# A nanobody against a Rhodopseudomonas palustris nucleotidyl transferase domain

The nanobody covers a patch of helices, strands and loops, mixing hydrophobic and charged side chains, on a polymerase nucleotidyl transferase domain-containing protein from Rhodopseudomonas palustris. All structures and binding effects here are computed, not measured.

Target: MLSDPPAVVKPSDALAAHHDRLDAILATFGMTRPRLFGSVARGEDAPGSDLDLLVDAAPGTSLYDFARAEQALERVLGCRVEIVTAGLLAPDVAARIEADLVPLR

Starting nanobody: QVQLVEYGGGSVQAGGYLRLSCVASGSLSGLYQVGWYRQAPGKERELVASIFRRGRTLYADSVKGRFTISRDNAKNTVYLQMNSLKPEDTAVYYCAAAGPLLSRGLYWGQGTQVTVSS

Structure prediction before any mutation:
């Protein structure tokens, strides 16, 4: 399926076009094992939806690192990205997210 | 280093509304995740709602559709709008924050009492 240049991107379409680049980009920020949650994981995303990813992050990863990783993925995917990691969330929030996880592919 | 203070608690009749505020002493944009928790007498503290750095929200099933969490980074404040209140919502409500810049786990506020009369 060809990627079109729309003004507003559906994250699931952007993933279909670019998913093979995400691991390498995330690795430059010490992040591995991206998994989907939120509207994309539920198959409910629309143009303008966020892409929500749960990752494993190296100890000491800063909020600056998360922001840089999000920007790098946004440049490739053309949609807003939020990256989270379980170790930096309240345990019950992490549990809620983990219940929704879907593999990236 | 970050201090959180809750405001807006009080007593209200069932079906009423309240808005809670959680004011942070440090930058709210430096907080990875901010949430509201509540604890009723004799019960465990439970998550009510959470808002992430980029604005994603999560809600407990028991409050979904009735409560709204939001934030105003210019005021370093996270809000909980509570509509259609029920006696079961009676609890002490706590604000809590997590994030890598805070290091040491969760930071908790002192709590504010919400009482809903039938």
């Amino acid at each position: 399926m060809l990627s079109d240049p729309p003004a507003v991107v559906k994250p699931s379409d952007a993933l279909a076009a670019h998913h093979d680049r995400l691991d390498a980009i995330l690795a430059t920020f010490g992040m591995t094992r991206p998994r989907l949650f939120g509207s994309v994981a539920r198959g409910e995303d629309a143009p303008g939806s966020d892409l929500d990813l749960l990752v494993d992050a190296a100890p000491g990863t800063s909020l600056y690192d998360f922001a840089r990783a999000e920007q790098a993925l946004e440049r490739v995917l053309g949609c807003r990205v939020e990256i989270v990691t379980a170790g930096l969330l309240a345990p019950d929030v992490a549990a809620r997210i983990e219940a929704d996880l879907v593999p990236l592919r | 280093q970050v201090q959180l203070v809750e405001y807006g608690g009080g007593s209200v009749q069932a079906g009423g509304y309240l808005r809670l505020s959680c004011v942070a002493s440090g930058s709210l944009s430096g907080l990875y995740q901010v949430g509201w928790y509540r604890q009723a007498p004799g019960k465990e503290r439970e998550l009510v709602a959470s808002i992430f750095r980029r604005g994603r929200t999560l809600y407990a099933d028991s409050v979904k559709g009735r409560f709204t969490i939001s934030r105003d980074n210019a005021k370093n404040t996270v809000y909980l709008q509570m509509n259609s209140l029920k006696p079961e919502d009676t609890a002490v409500y706590y604000c809590a924050a997590a994030g890598p810049l805070l290091s040491r786990g969760l930071y908790w506020g002192q709590g504010t009492q919400v009482t809903v009369s039938s």

Numbering runs sequentially along each chain, without an antibody scheme. Each candidate mutates the running best, initially the starting nanobody.

## L101G

Binder Leu101, in CDR3, has no persistent contact with the target. Carrying L101G, the binder forms a predicted interaction that roughly matches that of the running best. Glycine makes no contact either, suggesting that this side chain contributes little. Leucine stays.

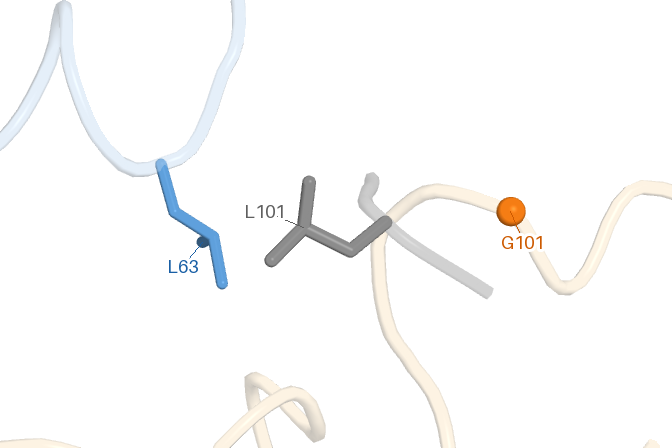
L101G near target Leu63, with the old side chain gray, the new one orange and target residues blue. The close-ups each come from a single predicted structure, whose polar contacts are dashed; the text counts only contacts that most of the models share.

## R53K

Binder Arg53, in CDR2, lies against target Leu63 and forms a salt bridge with Glu70. If R53K is tested, it should come out behind the running best. The candidate cannot be placed reliably on the target and is dropped. Lysine keeps the charge, so arginine's reach or broader hydrogen-bonding group may matter.

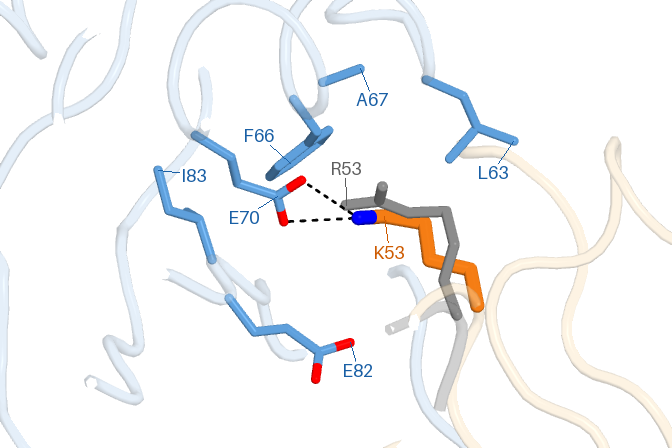
R53K with target Leu63, Phe66, Glu70 and Glu82.

## G30M/R56L/P100Y

In the binder, Gly30 (CDR1) grazes target Leu63, and Pro100 (CDR3) rests against Leu63 and Leu88. Binder Arg56 (CDR2) touches target Phe37 and pairs with Asp52, close to the like-charged Arg42. Compared with the running best, this candidate shows a predicted loss of affinity. With no dependable binding model, blame cannot be assigned, and all three mutations are discarded.

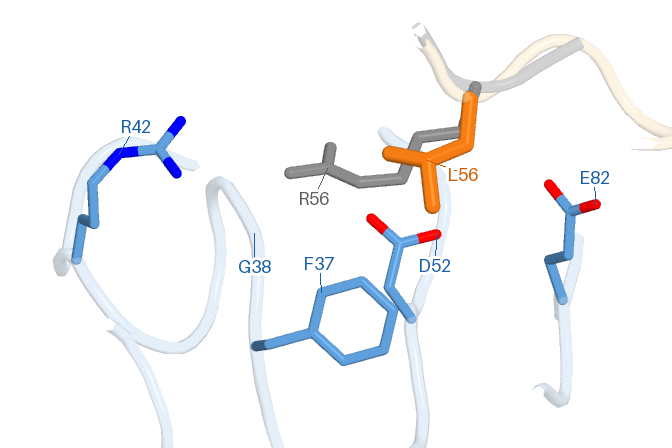
R56L with target Phe37, Arg42, Asp52 and Glu82.

## R56S

Here binder Arg56, lying among target Phe37, Arg42 and Asp52, changes alone. On this prediction, R56S would make binding much stronger, and it enters the running best.

Ser56 hydrogen-bonds to target Asp50 and Asp52 and contacts Glu82, partly through a backbone hydrogen bond. Binder Arg53 and Gly55 also gain backbone hydrogen bonds to Glu82, although Arg53 leaves Leu63. The small hydroxyl probably suits the acidic site while letting CDR2 settle closer and removing repulsion from Arg42.

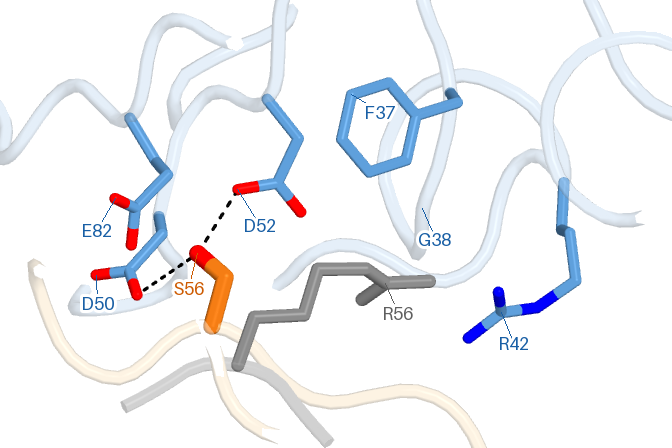
R56S with target Arg42, Asp50, Asp52 and Glu82.

## L28I/F52L/R104P

Binder Phe52, in CDR2, spans target Phe37, Glu82, Val84, Leu89, Val93 and Ile97; binder Leu28 (CDR1) and Arg104 (CDR3) make no lasting contacts. With these mutations, the modelled interaction is weaker than that of the running best, which stands.

Leu52 reaches only Phe37 and Glu82, and binder Tyr32 loses target Val84, Thr85 and Leu89. Ile28 and Pro104 remain unengaged. Reduced hydrophobic packing is a plausible cause, though no mutation is isolated.

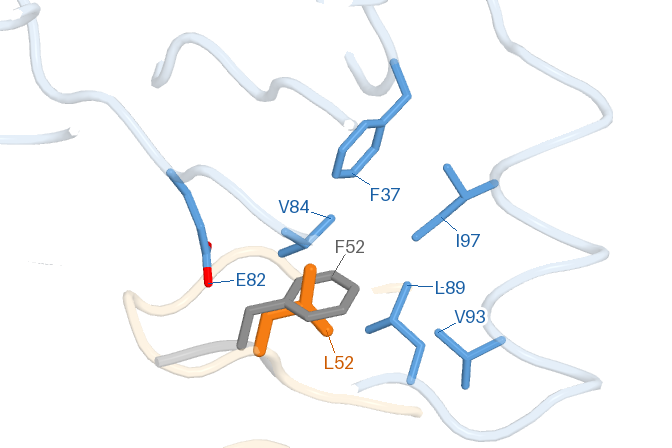
F52L with target Phe37, Glu82, Val84, Leu89, Val93 and Ile97.

## F52L

This candidate replaces only the binder's Phe52 ring, with its broad hydrophobic contacts. If tested, it should fall behind the running best, so phenylalanine stays. Leucine again misses target Val84, Leu89, Val93 and Ile97, and binder Ser56 no longer nestles against Glu82. In this background, the smaller side chain apparently leaves the patch underfilled.

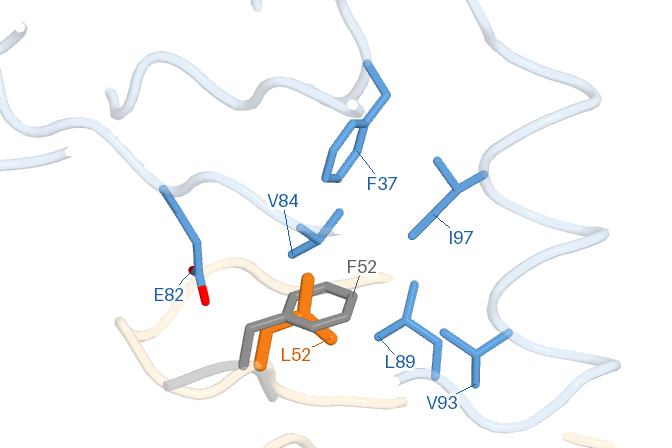
F52L with target Phe37, Val84, Leu89, Val93 and Ile97.

## S56N/L58R/L106F

Binder Ser56 hydrogen-bonds to target Asp50, Asp52 and Glu82. Binder Leu58 (CDR2) brushes target Val93, Arg96 and Ile97, while Leu106 (CDR3) meets Ala90. Against the running best, the candidate shows a large predicted loss of affinity and is rejected. Its placement is uncertain. Every replacement is bulkier, and Arg58 could repel target Arg96, but these effects cannot be separated.

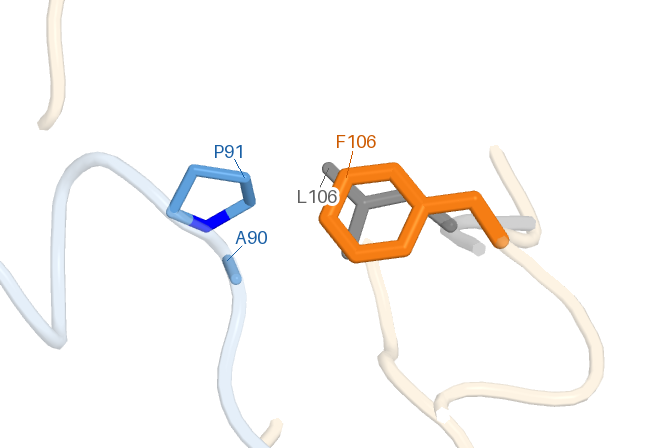
L106F, laid onto the earlier design's pose, with target Ala90 and Pro91.

## L28I

Binder Leu28 has no sustained contact with the target. On this prediction, L28I would make binding weaker, so it is not kept. Isoleucine also stays clear of the target, and the contacts do not explain the result.

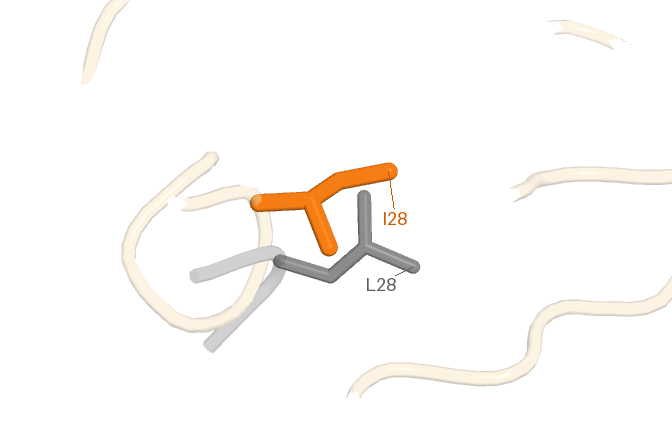
L28I, with no target residue close enough to be drawn.

## Q33D/A98S

Binder Gln33, in CDR1, touches target Leu89 and Val93 and hydrogen-bonds to the Ala90 backbone. Binder Ala98, in CDR3, skims target Leu88, Leu89 and Ala90. Carrying Q33D/A98S, the binder forms a stronger predicted interaction and becomes the running best.

Asp33 keeps the Leu89 and Ala90 contacts but loses Val93, while Ser98 adds a hydrogen bond to the Leu88 backbone. In the binder framework, Leu47 gains contact with target Asp92 as Tyr37 loses its hydrogen bond there. Short polar side chains may suit this exposed target backbone, but the credit belongs to the pair.

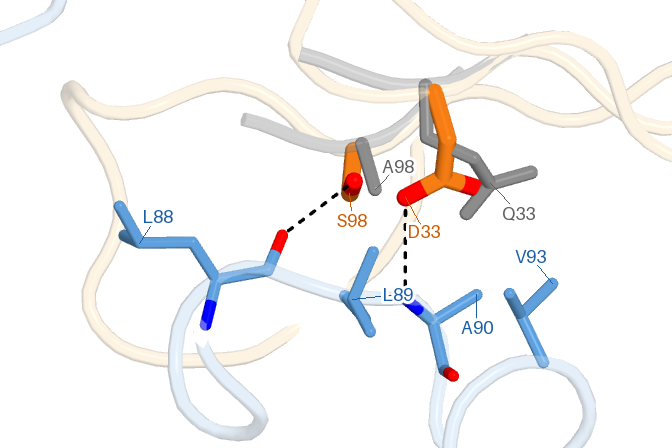
Q33D/A98S with target Leu88, Leu89, Ala90 and Val93.

## S50R/R54M

In binder CDR2, Ser50 lightly touches target Val93. Binder Arg54 forms salt bridges with target Glu70 and Glu74 and backbone hydrogen bonds with Arg80 and Glu82. If S50R/R54M is tested, it should finish far behind the running best, and it is discarded. No trustworthy complex emerges. Methionine cannot form those salt bridges, and arginine may crowd Val93; either could be responsible.

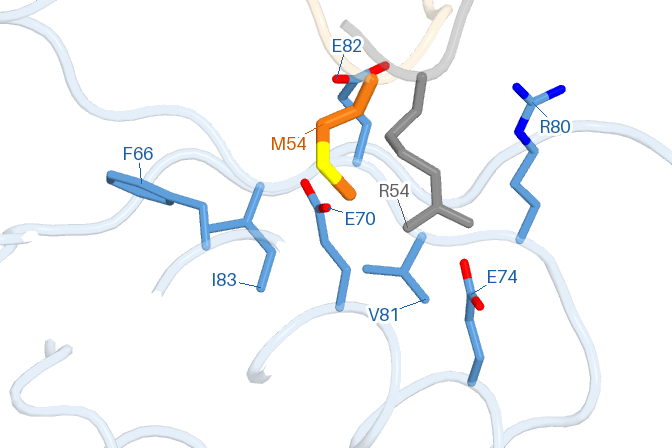
R54M, laid onto the earlier design's pose, with target Glu70, Glu74, Arg80 and Glu82.

## S98Y

Binder Ser98 hydrogen-bonds to the backbone of target Leu88. Relative to the running best, S98Y shows a large loss of computed affinity, so serine stays. The binding orientation is unresolved, but a site that accommodates alanine and serine probably lacks room for an aromatic ring.

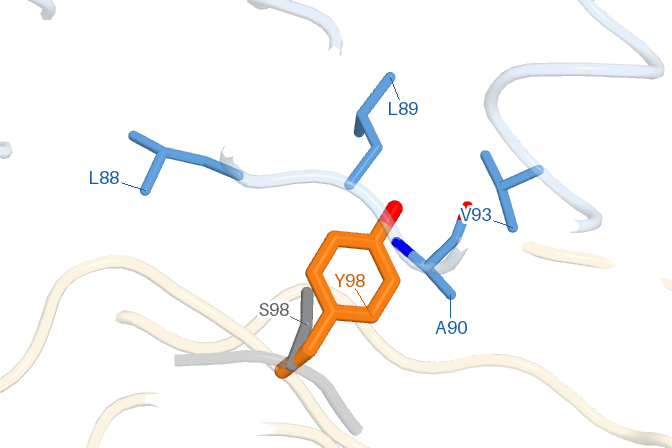
S98Y, laid onto the earlier design's pose, with target Leu88, Leu89, Ala90 and Val93.

## S29G/Y32L/L58S

In binder CDR1, Ser29 grazes target Leu63, while Tyr32 covers Leu63, Val84, Leu88 and Leu89 and hydrogen-bonds to the Thr85 backbone. Binder Leu58 now lies against target Arg96 and Ile97. On this prediction, the three mutations would make binding much weaker, and none is retained.

Leu32 holds only Leu63, Gly29 loses its contact, and Ser58 just reaches Arg96. Hydrogen bonds from binder Asp33 to target Ala90 and binder Tyr59 to target Arg96 also disappear. Shrinking these side chains together likely removes too much packing.

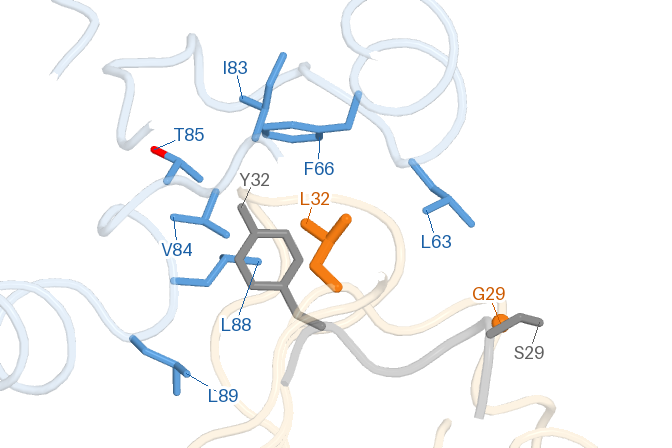
Y32L and S29G with target Leu63, Val84, Thr85, Leu88 and Leu89.

## Y32F/F52L/L106V

Binder Tyr32 and Phe52 cover neighboring hydrophobic areas that share target Val84 and Leu89, and binder Leu106 touches target Ala90 and Pro91. With Y32F/F52L/L106V, the predicted interaction is stronger, giving a new running best.

Phe32 gives up the Thr85 hydrogen bond but keeps the hydrophobic contacts and adds target Phe66. Leu52 retains only Phe37 and Glu82, and Val106 only Ala90. Binder Ser50, Ser98 and Pro100 gain packing with target Val93, Ala90 and Leu88, respectively, while Gly55 and Ser56 lose some contacts with the acidic site. Since F52L alone was unfavorable earlier, its companions or the intervening Q33D/A98S may compensate for it.

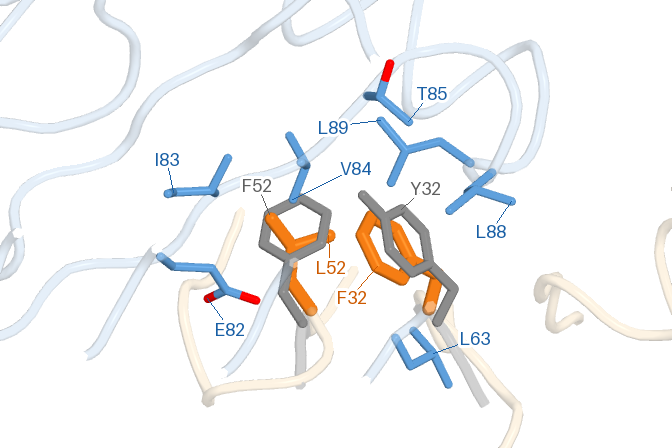
Y32F and F52L with target Leu63, Glu82, Val84, Leu88 and Leu89.

## G30S/S56R

Binder Gly30 sits at the edge of target Leu63, and binder Ser56 now hydrogen-bonds to target Asp52 and Glu82. If tested, G30S/S56R should land far behind the running best, so it is dropped.

Ser30 makes no stable contact. Arg56 forms salt bridges with target Asp50 and Asp52 but loses the Glu82 bonds. Although G30S may contribute, the result agrees with R56S: close fit here seems to matter more than charge pairing.

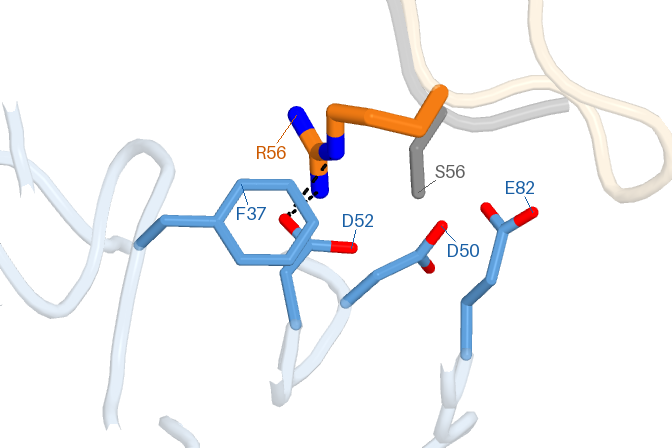
S56R with target Phe37, Asp50, Asp52 and Glu82.

## L28I/R104P

Neither Leu28 nor Arg104 of the binder consistently touches the target. In comparison to the running best, L28I/R104P shows essentially no change in predicted affinity and is not adopted. The replacements make no lasting contacts either, leaving unexplained why L28I fared worse alone.

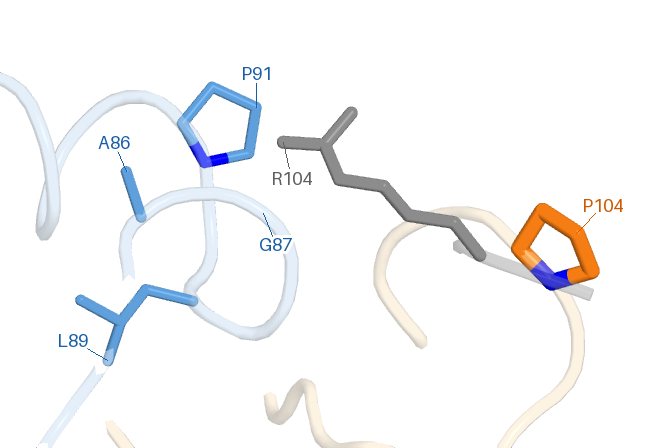
R104P with target Ala86, Gly87, Leu89 and Pro91.

## R54L/S98Y/R104K

Binder Arg54 bridges target Glu70 and Glu74 and hydrogen-bonds along Arg80 to Glu82. Binder Ser98 rests against target Leu89 and Ala90, while Arg104 is unengaged. On this prediction, the combination would make binding much weaker, and it is rejected. No reliable arrangement is found. Losing the salt bridges may hurt, but S98Y, already very unfavorable alone, could account for the result.

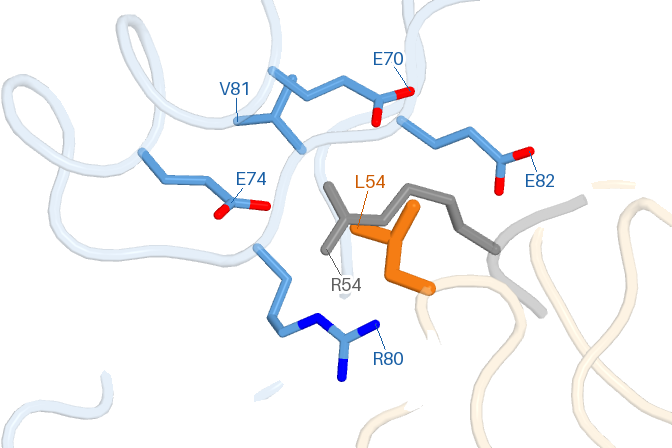
R54L with target Glu70, Glu74, Arg80, Val81 and Glu82.

## The resulting design

The best design overall carries Y32F/Q33D/F52L/R56S/A98S/L106V. Its interface is modelled with confidence, and its predicted binding is far stronger than that of the starting nanobody.

Final nanobody: QVQLVEYGGGSVQAGGYLRLSCVASGSLSGLFDVGWYRQAPGKERELVASILRRGSTLYADSVKGRFTISRDNAKNTVYLQMNSLKPEDTAVYYCAASGPLLSRGVYWGQGTQVTVSS

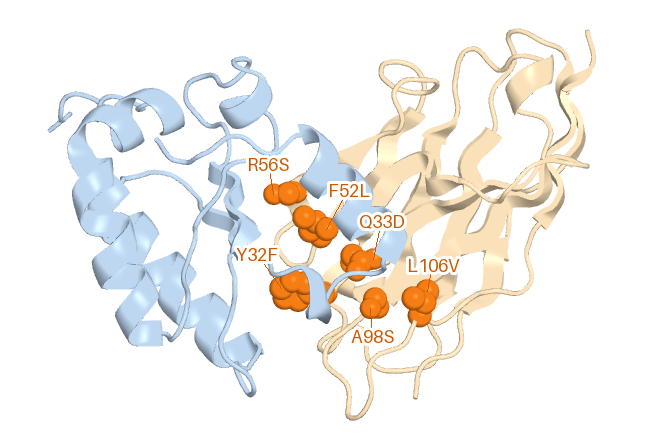
The final complex, with the target pale blue, the binder pale orange and side chains that differ from the start as orange spheres.

## What this target wants from a binder

The predictions favor an aromatic ring at binder position 32, covering target Leu63, Phe66, Val84, Leu88 and Leu89; its hydroxyl appears dispensable. Hydrophobic residues at binder positions 52 and 58 meet target Phe37 and Ile97, although the choice between phenylalanine and leucine at 52 depends on context.

On the acidic side, they favor keeping binder Arg53 and Arg54 facing target Glu70 and, for Arg54, Glu74, though Arg54 was never changed alone. The clearest single gain comes from a small hydroxyl at binder position 56, beside target Asp52 and Glu82. Along target Leu88 to Ala90, the short polar pair of binder Asp33 and Ser98 is preferred.

The models argue against lysine at binder position 53, arginine at 56, tyrosine at 98, and shrinking positions 29, 32 and 58 together. Changes at binder positions 28, 101 and 104, which lack lasting target contacts, bring no predicted gain.